Mutations in a minibinder against a DUF1851 domain-containing protein

The target is a DUF1851 domain-containing protein from Actinomycetes, possibly a single domain of it. Its site comprises one face of a helix, nearby strands and loops, and the C-terminal tail.

Target sequence: MLGSFFADRDLCGVSGNDGLLRFHDAESGPIAQEAVEATFGKLGVRADVFAFDWRARQYAISSSFDADGRYSGGDEPATIVALDPFDMAIEPWGMAVEDFERAVMLPAVQEGLRPEPFARWRAAQGVPPLTLAQCAGATVPGFYGGEVDLGNLELNDVDVYLTFFAQLWQRAREQKPGDPAPRLEV

Starting three-helix minibinder: MLIRDVHMAMADFTKDNAETQTKAQLKENLEKMLQQALELVEEEDKPLAKMVYMHKVNHVDRL

The predicted pose of the binder on its target:
């Protein structure tokens, strides 16, 4: 369904603004979908990914949220949600996927995409326009206390980054803090 | 030792030493940290600890 929608509009694999926002293709989509199911799916969020931004935040349609963006567990009309594996943030948009192109032009959505920080990050690190396989990945996840700043971002392979952060988060849910860790000496 | 402890130890080490050590020195020290971590994490965590190490090596290569 979702893949057919984008294929009919020639959007699969399209990249905009040097990689600020990209639509998934047949190679990137399944891996991102698996990562979302392994993480947000365990939180009860059912979502079908269709796009991702320069920080590998995922854009998906979901029936788990009502029109006001409140979690309802399912059976809602499908609307757009942004899913961030960095800190497991969920940002429901309350808009249908057909409105996605219009929605991304809204000032509030543009602030979430952070195009100026993207340009600064690329300039600071000498990064050319991103290929579809690349993103700015965090070195320290938000769920470990990392912050969203240019010093915590580096060029990453999207598929590796999403899979790795999913595994870190899944293990973080299972491991409870205890006694201070031994120091690693060098 | 928890996976987050391994991750944070290697991240803090890299951040603290990036301006004073070469890439080769950083990677050599990260490998020493990995060998110690492998003795301290649960057996089931060893593959993920190795993934953390590789992630930090790739980060160093991009400095």

All structures and effects described here are computed, and none is confirmed by experiment. Each variant is compared with the parent sequence, the best design up to that point. Residues numbered up to 63 are the binder's, and higher numbers are the target's.

In the E44->P/D45->E variant, predicted recognition of the target is far poorer than in the parent sequence. Both original residues, early in helix 3, form salt bridges with R171. E45 keeps its bridge and the hydrogen bond to Q175, while P44 loses steady contact. Proline may also distort the helix, but the two effects cannot be separated.

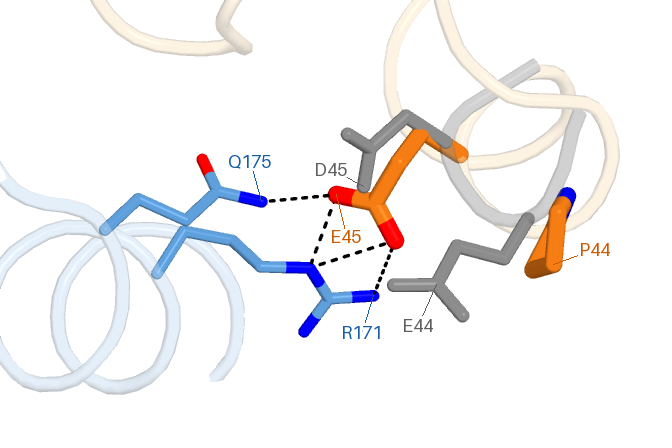
E44->P/D45->E beside R171 and Q175, with old side chains gray, new ones orange and target residues blue. The close-ups each come from a single predicted structure, whose polar contacts are dashed; the text counts only contacts that most of the models share.

One would expect the L48->V variant to bind far more weakly than the parent sequence. L48 in helix 3 rests against F164, Q167, L168 and R171 on the target helix. Valine only grazes Q167 and R171, and is probably too short to fill this space.

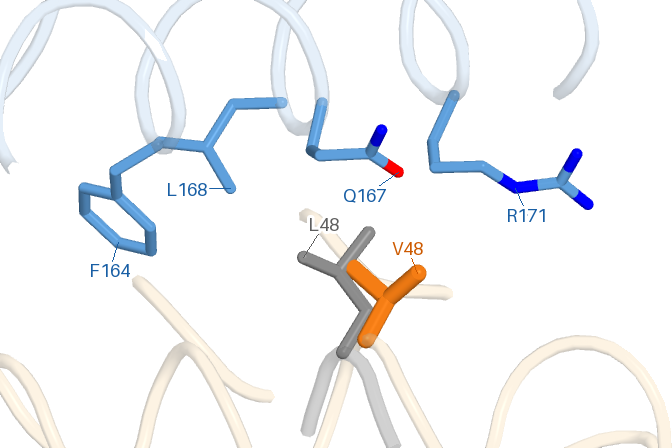
L48->V with F164, Q167, L168 and R171.

For H7->F, the model expects binding to rise. H7 in helix 1 hydrogen-bonds to the T139 backbone and contacts P141, Y144 and F164. Phenylalanine gives up the bond, keeps the packing and adds V140 and L168, suggesting that this largely hydrophobic pocket prefers a nonpolar ring. The mutation is carried forward.

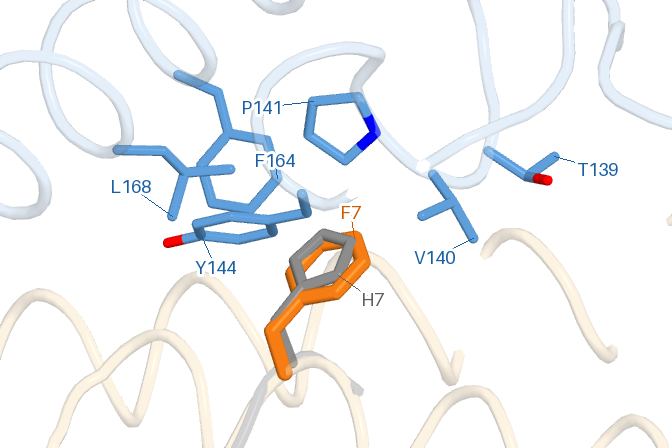
H7->F among T139, V140, P141, Y144, F164 and L168.

In the K32->E/E44->K variant, the modelled interaction is roughly preserved. E32 in helix 2 gains contact with V186, while K44 replaces a salt bridge with a like charge near R171. Binder E42 now pairs with R171, which may compensate. Neither mutation is kept.

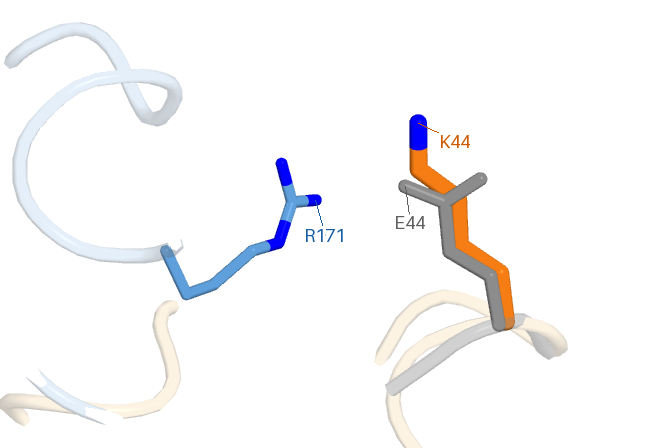
E44->K beside R171.

The model suggests that F7->I/M8->F leaves affinity far lower than before. In helix 1, I7 no longer reaches F164, and F8 retains Y144 but loses V140. Binder I3 also loses contact with R171. A poorer hydrophobic fit is plausible, though either mutation could be responsible.

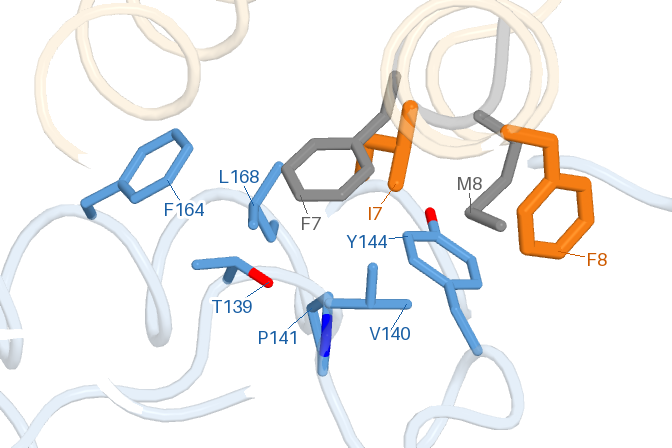
F7->I/M8->F near V140, P141, Y144, F164 and L168.

In the A11->G/L40->A variant, predicted recognition is about equal to that of the parent sequence. The smaller residues give up a marginal contact with V140 and packing against P182, respectively, while binder A37 settles against L184. The lost contacts appear dispensable, but the variant is not adopted.

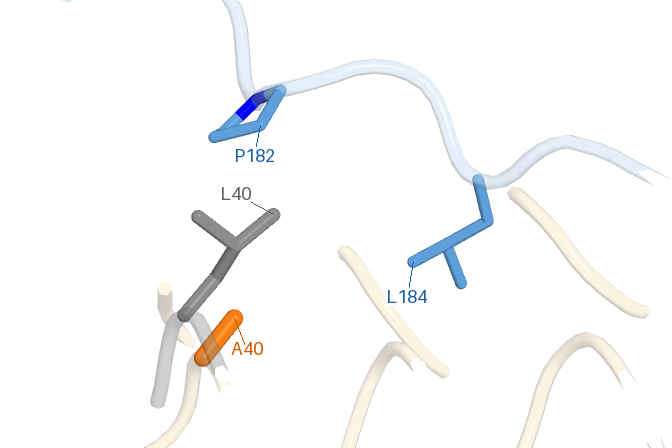
L40->A near P182 and L184.

One would expect the I3->F variant to bind far more weakly. I3, at the start of helix 1, lies against R171 and makes a backbone hydrogen bond to Q175. The variant cannot be placed reliably on the target, so its contacts are unknown; the ring may be too bulky.

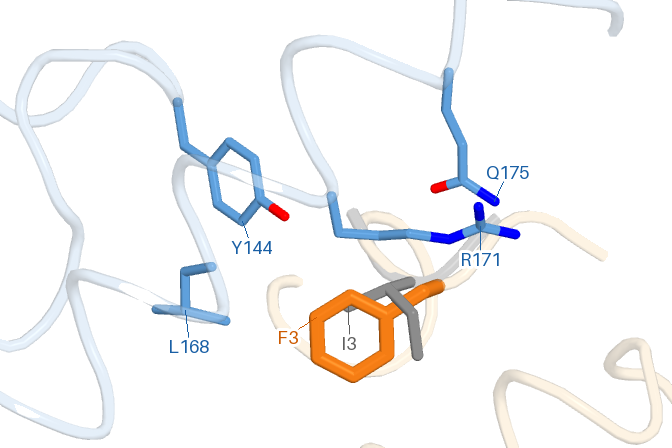
I3->F with Y144, L168, R171 and Q175.

For I3->D/K32->E, the model expects binding to fall sharply. Again no reliable arrangement emerges. Aspartate might seem a partner for R171, but it lacks the nonpolar surface that isoleucine presents there. The earlier tolerance of E32 hints at position 3, without isolating it.

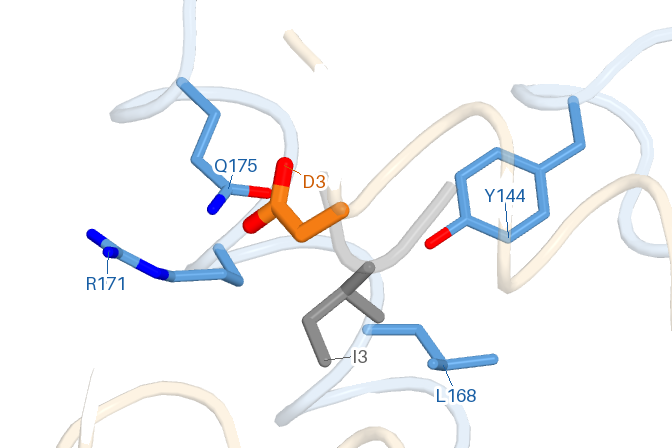
I3->D, overlaid on the parent's pose, with Y144, L168, R171 and Q175.

In the K32->I/A37->W variant, the computed interaction is greatly weakened. Neither new helix 2 residue makes steady target contact, and binder M1, A9 and Q36 all lose L184. A37 only brushes L184, so a large ring in its place may displace the target's tail, although I32 could also contribute.

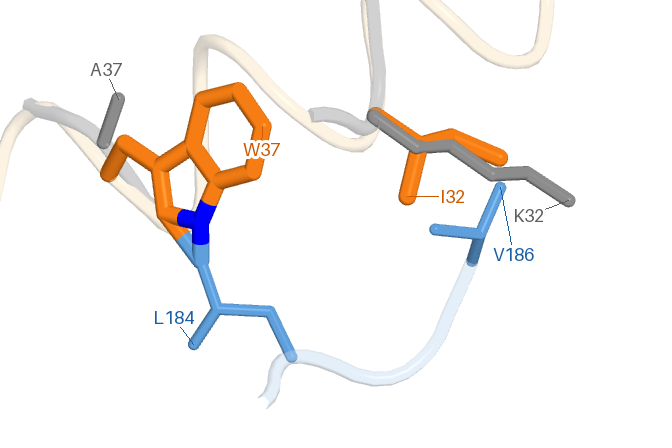
K32->I/A37->W near L184 and V186.

The model suggests that A37->Y/L48->M leaves affinity much lower than before. Y37 gains a hydrogen bond to the P182 backbone, but M1 and A9 again lose L184, and M33 loses V186. M48 keeps Q167 and R171 but misses F164 and L168. Either loss of hydrophobic packing could explain the drop.

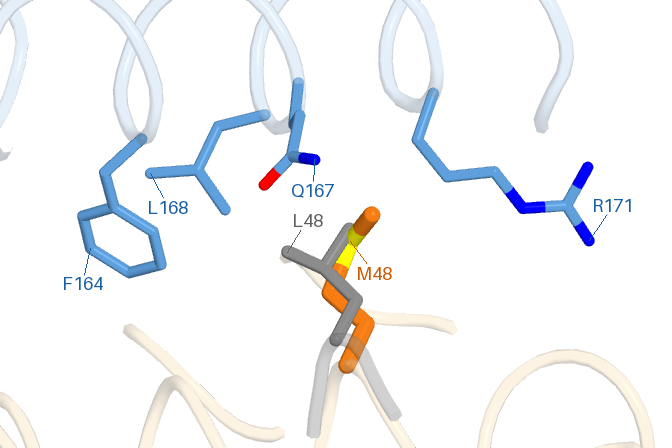
L48->M with F164, Q167, L168 and R171.

In the L48->V variant, now made with F7 present, predicted recognition is again far poorer than in the parent sequence. Valine loses F164 and L168 and scarcely reaches Q167 and R171, and the E44 salt bridge disappears. F7 apparently cannot make up for the shorter side chain.

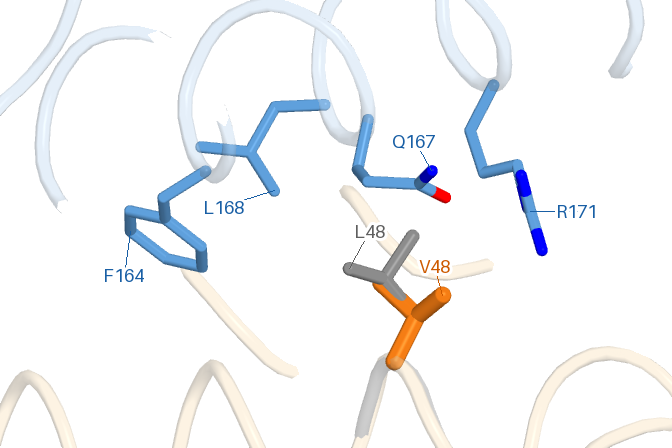
L48->V facing F164, Q167, L168 and R171.

One would expect the I3->L variant to bind more weakly than the parent sequence. Leucine keeps both the R171 contact and the backbone hydrogen bond to Q175. Binder L48 loses R171, but other contacts form, including F7 with T139, so the contacts do not clearly explain the result.

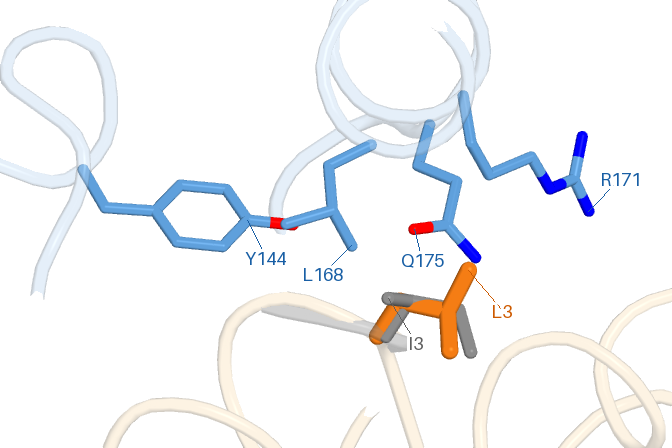
I3->L with Y144, L168, R171 and Q175.

For L2->I/K56->F, the model expects binding to rise. Position 2, in the N-terminal loop, still lies against Q175, and position 56 in helix 3 still only skims T139. Binder R62 trades a salt bridge with E154 for packing against L155. These shifts neither explain the gain nor assign it to one mutation. Both mutations join the parent sequence.

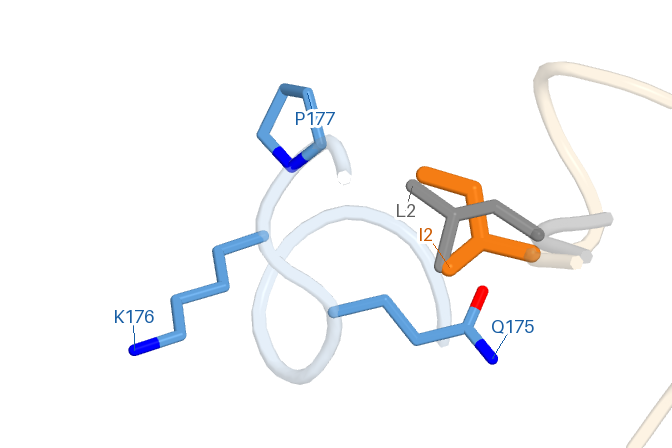
L2->I beside Q175, K176 and P177.

In the I2->V/D45->F variant, the modelled interaction is weakened. V2 still contacts Q175. F45 lies against R171 and Q175 but cannot form the aspartate's salt bridge or hydrogen bond, while I3 loses R171 and L48 loses F164. The missing polar pairing may matter, though neither mutation is tested alone.

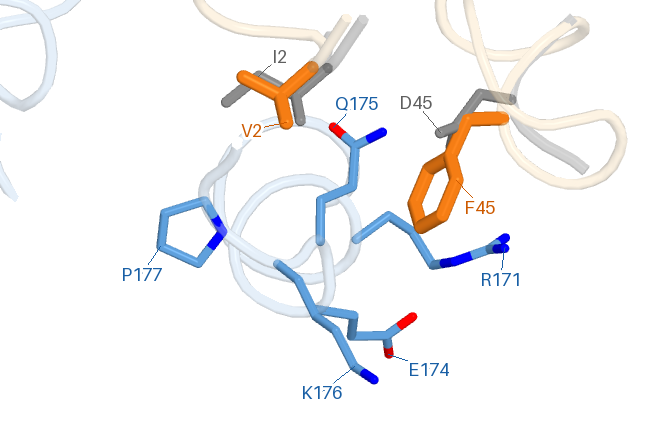
I2->V/D45->F near R171, E174, Q175, K176 and P177.

The model suggests that R4->K/Q36->E leaves affinity about where it was. K4 in helix 1 contacts Y144 as arginine does. E36 in helix 2 loses packing against E185 but keeps the hydrogen bond to its backbone and the L184 contact. These similar side chains seem to do much the same work, and the parent sequence stays.

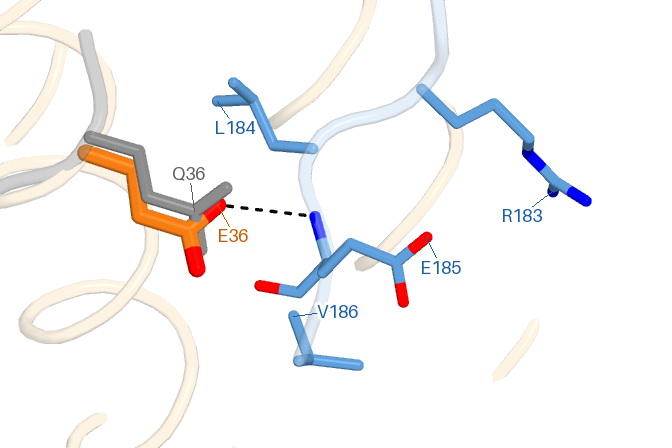
Q36->E beside R183, L184, E185 and V186.

In the Q36->K variant, predicted recognition about equals that of the parent sequence. Lysine keeps the contacts with L184 and E185 and the hydrogen bond to the E185 backbone, suggesting that charge matters little here. The mutation is not retained.

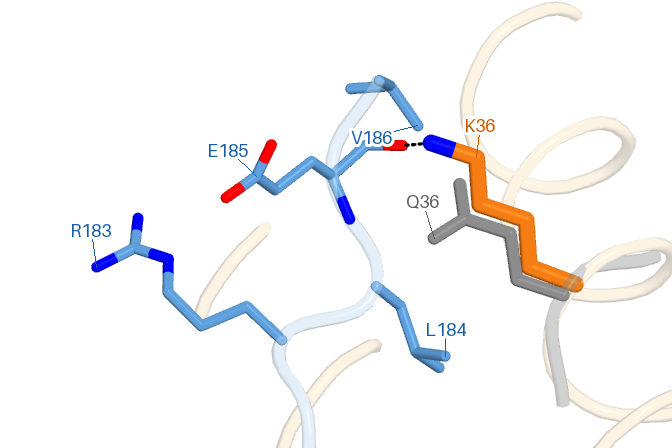
Q36->K beside R183, L184, E185 and V186.

The best design overall carries L2->I/H7->F/K56->F and is predicted to bind far better than the starting design, with a confidently modelled interface.

Final sequence: MIIRDVFMAMADFTKDNAETQTKAQLKENLEKMLQQALELVEEEDKPLAKMVYMHFVNHVDRL

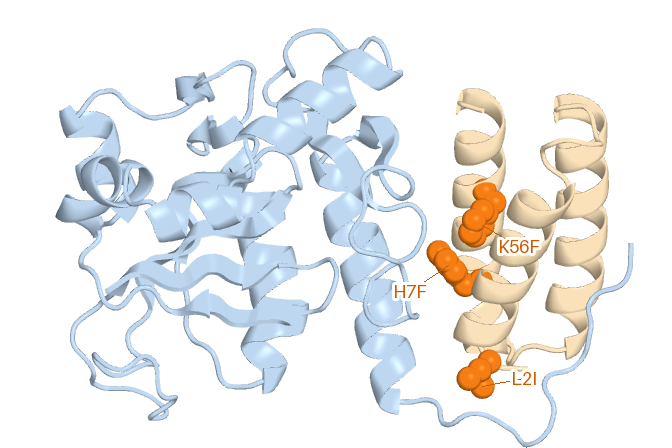
The final complex, with the target pale blue, the binder pale orange and the side chains changed by L2->I/H7->F/K56->F as orange spheres.

The predictions favor closely fitted nonpolar side chains against the target helix and its neighboring loop. Position 7 prefers phenylalanine to histidine among V140, P141, Y144, F164 and L168. Position 48 favors leucine, which reaches F164 and L168 where valine does not. Position 3 favors isoleucine against R171, with even leucine faring worse. I2 and F56 are favored as a pair, for unclear reasons.

Around this core, the favored designs keep D45 paired with R171 and Q175, and a small residue at position 37, with M1, A9 and M33 against the target's tail; the evidence for both comes only from double mutations. Positions 4, 11, 36, 40 and 44 tolerate at least some change. The predictions argue against replacing I3 or shortening L48 and, less certainly, against proline at 44, an aromatic ring at 37 or 45, and the F7->I/M8->F pair.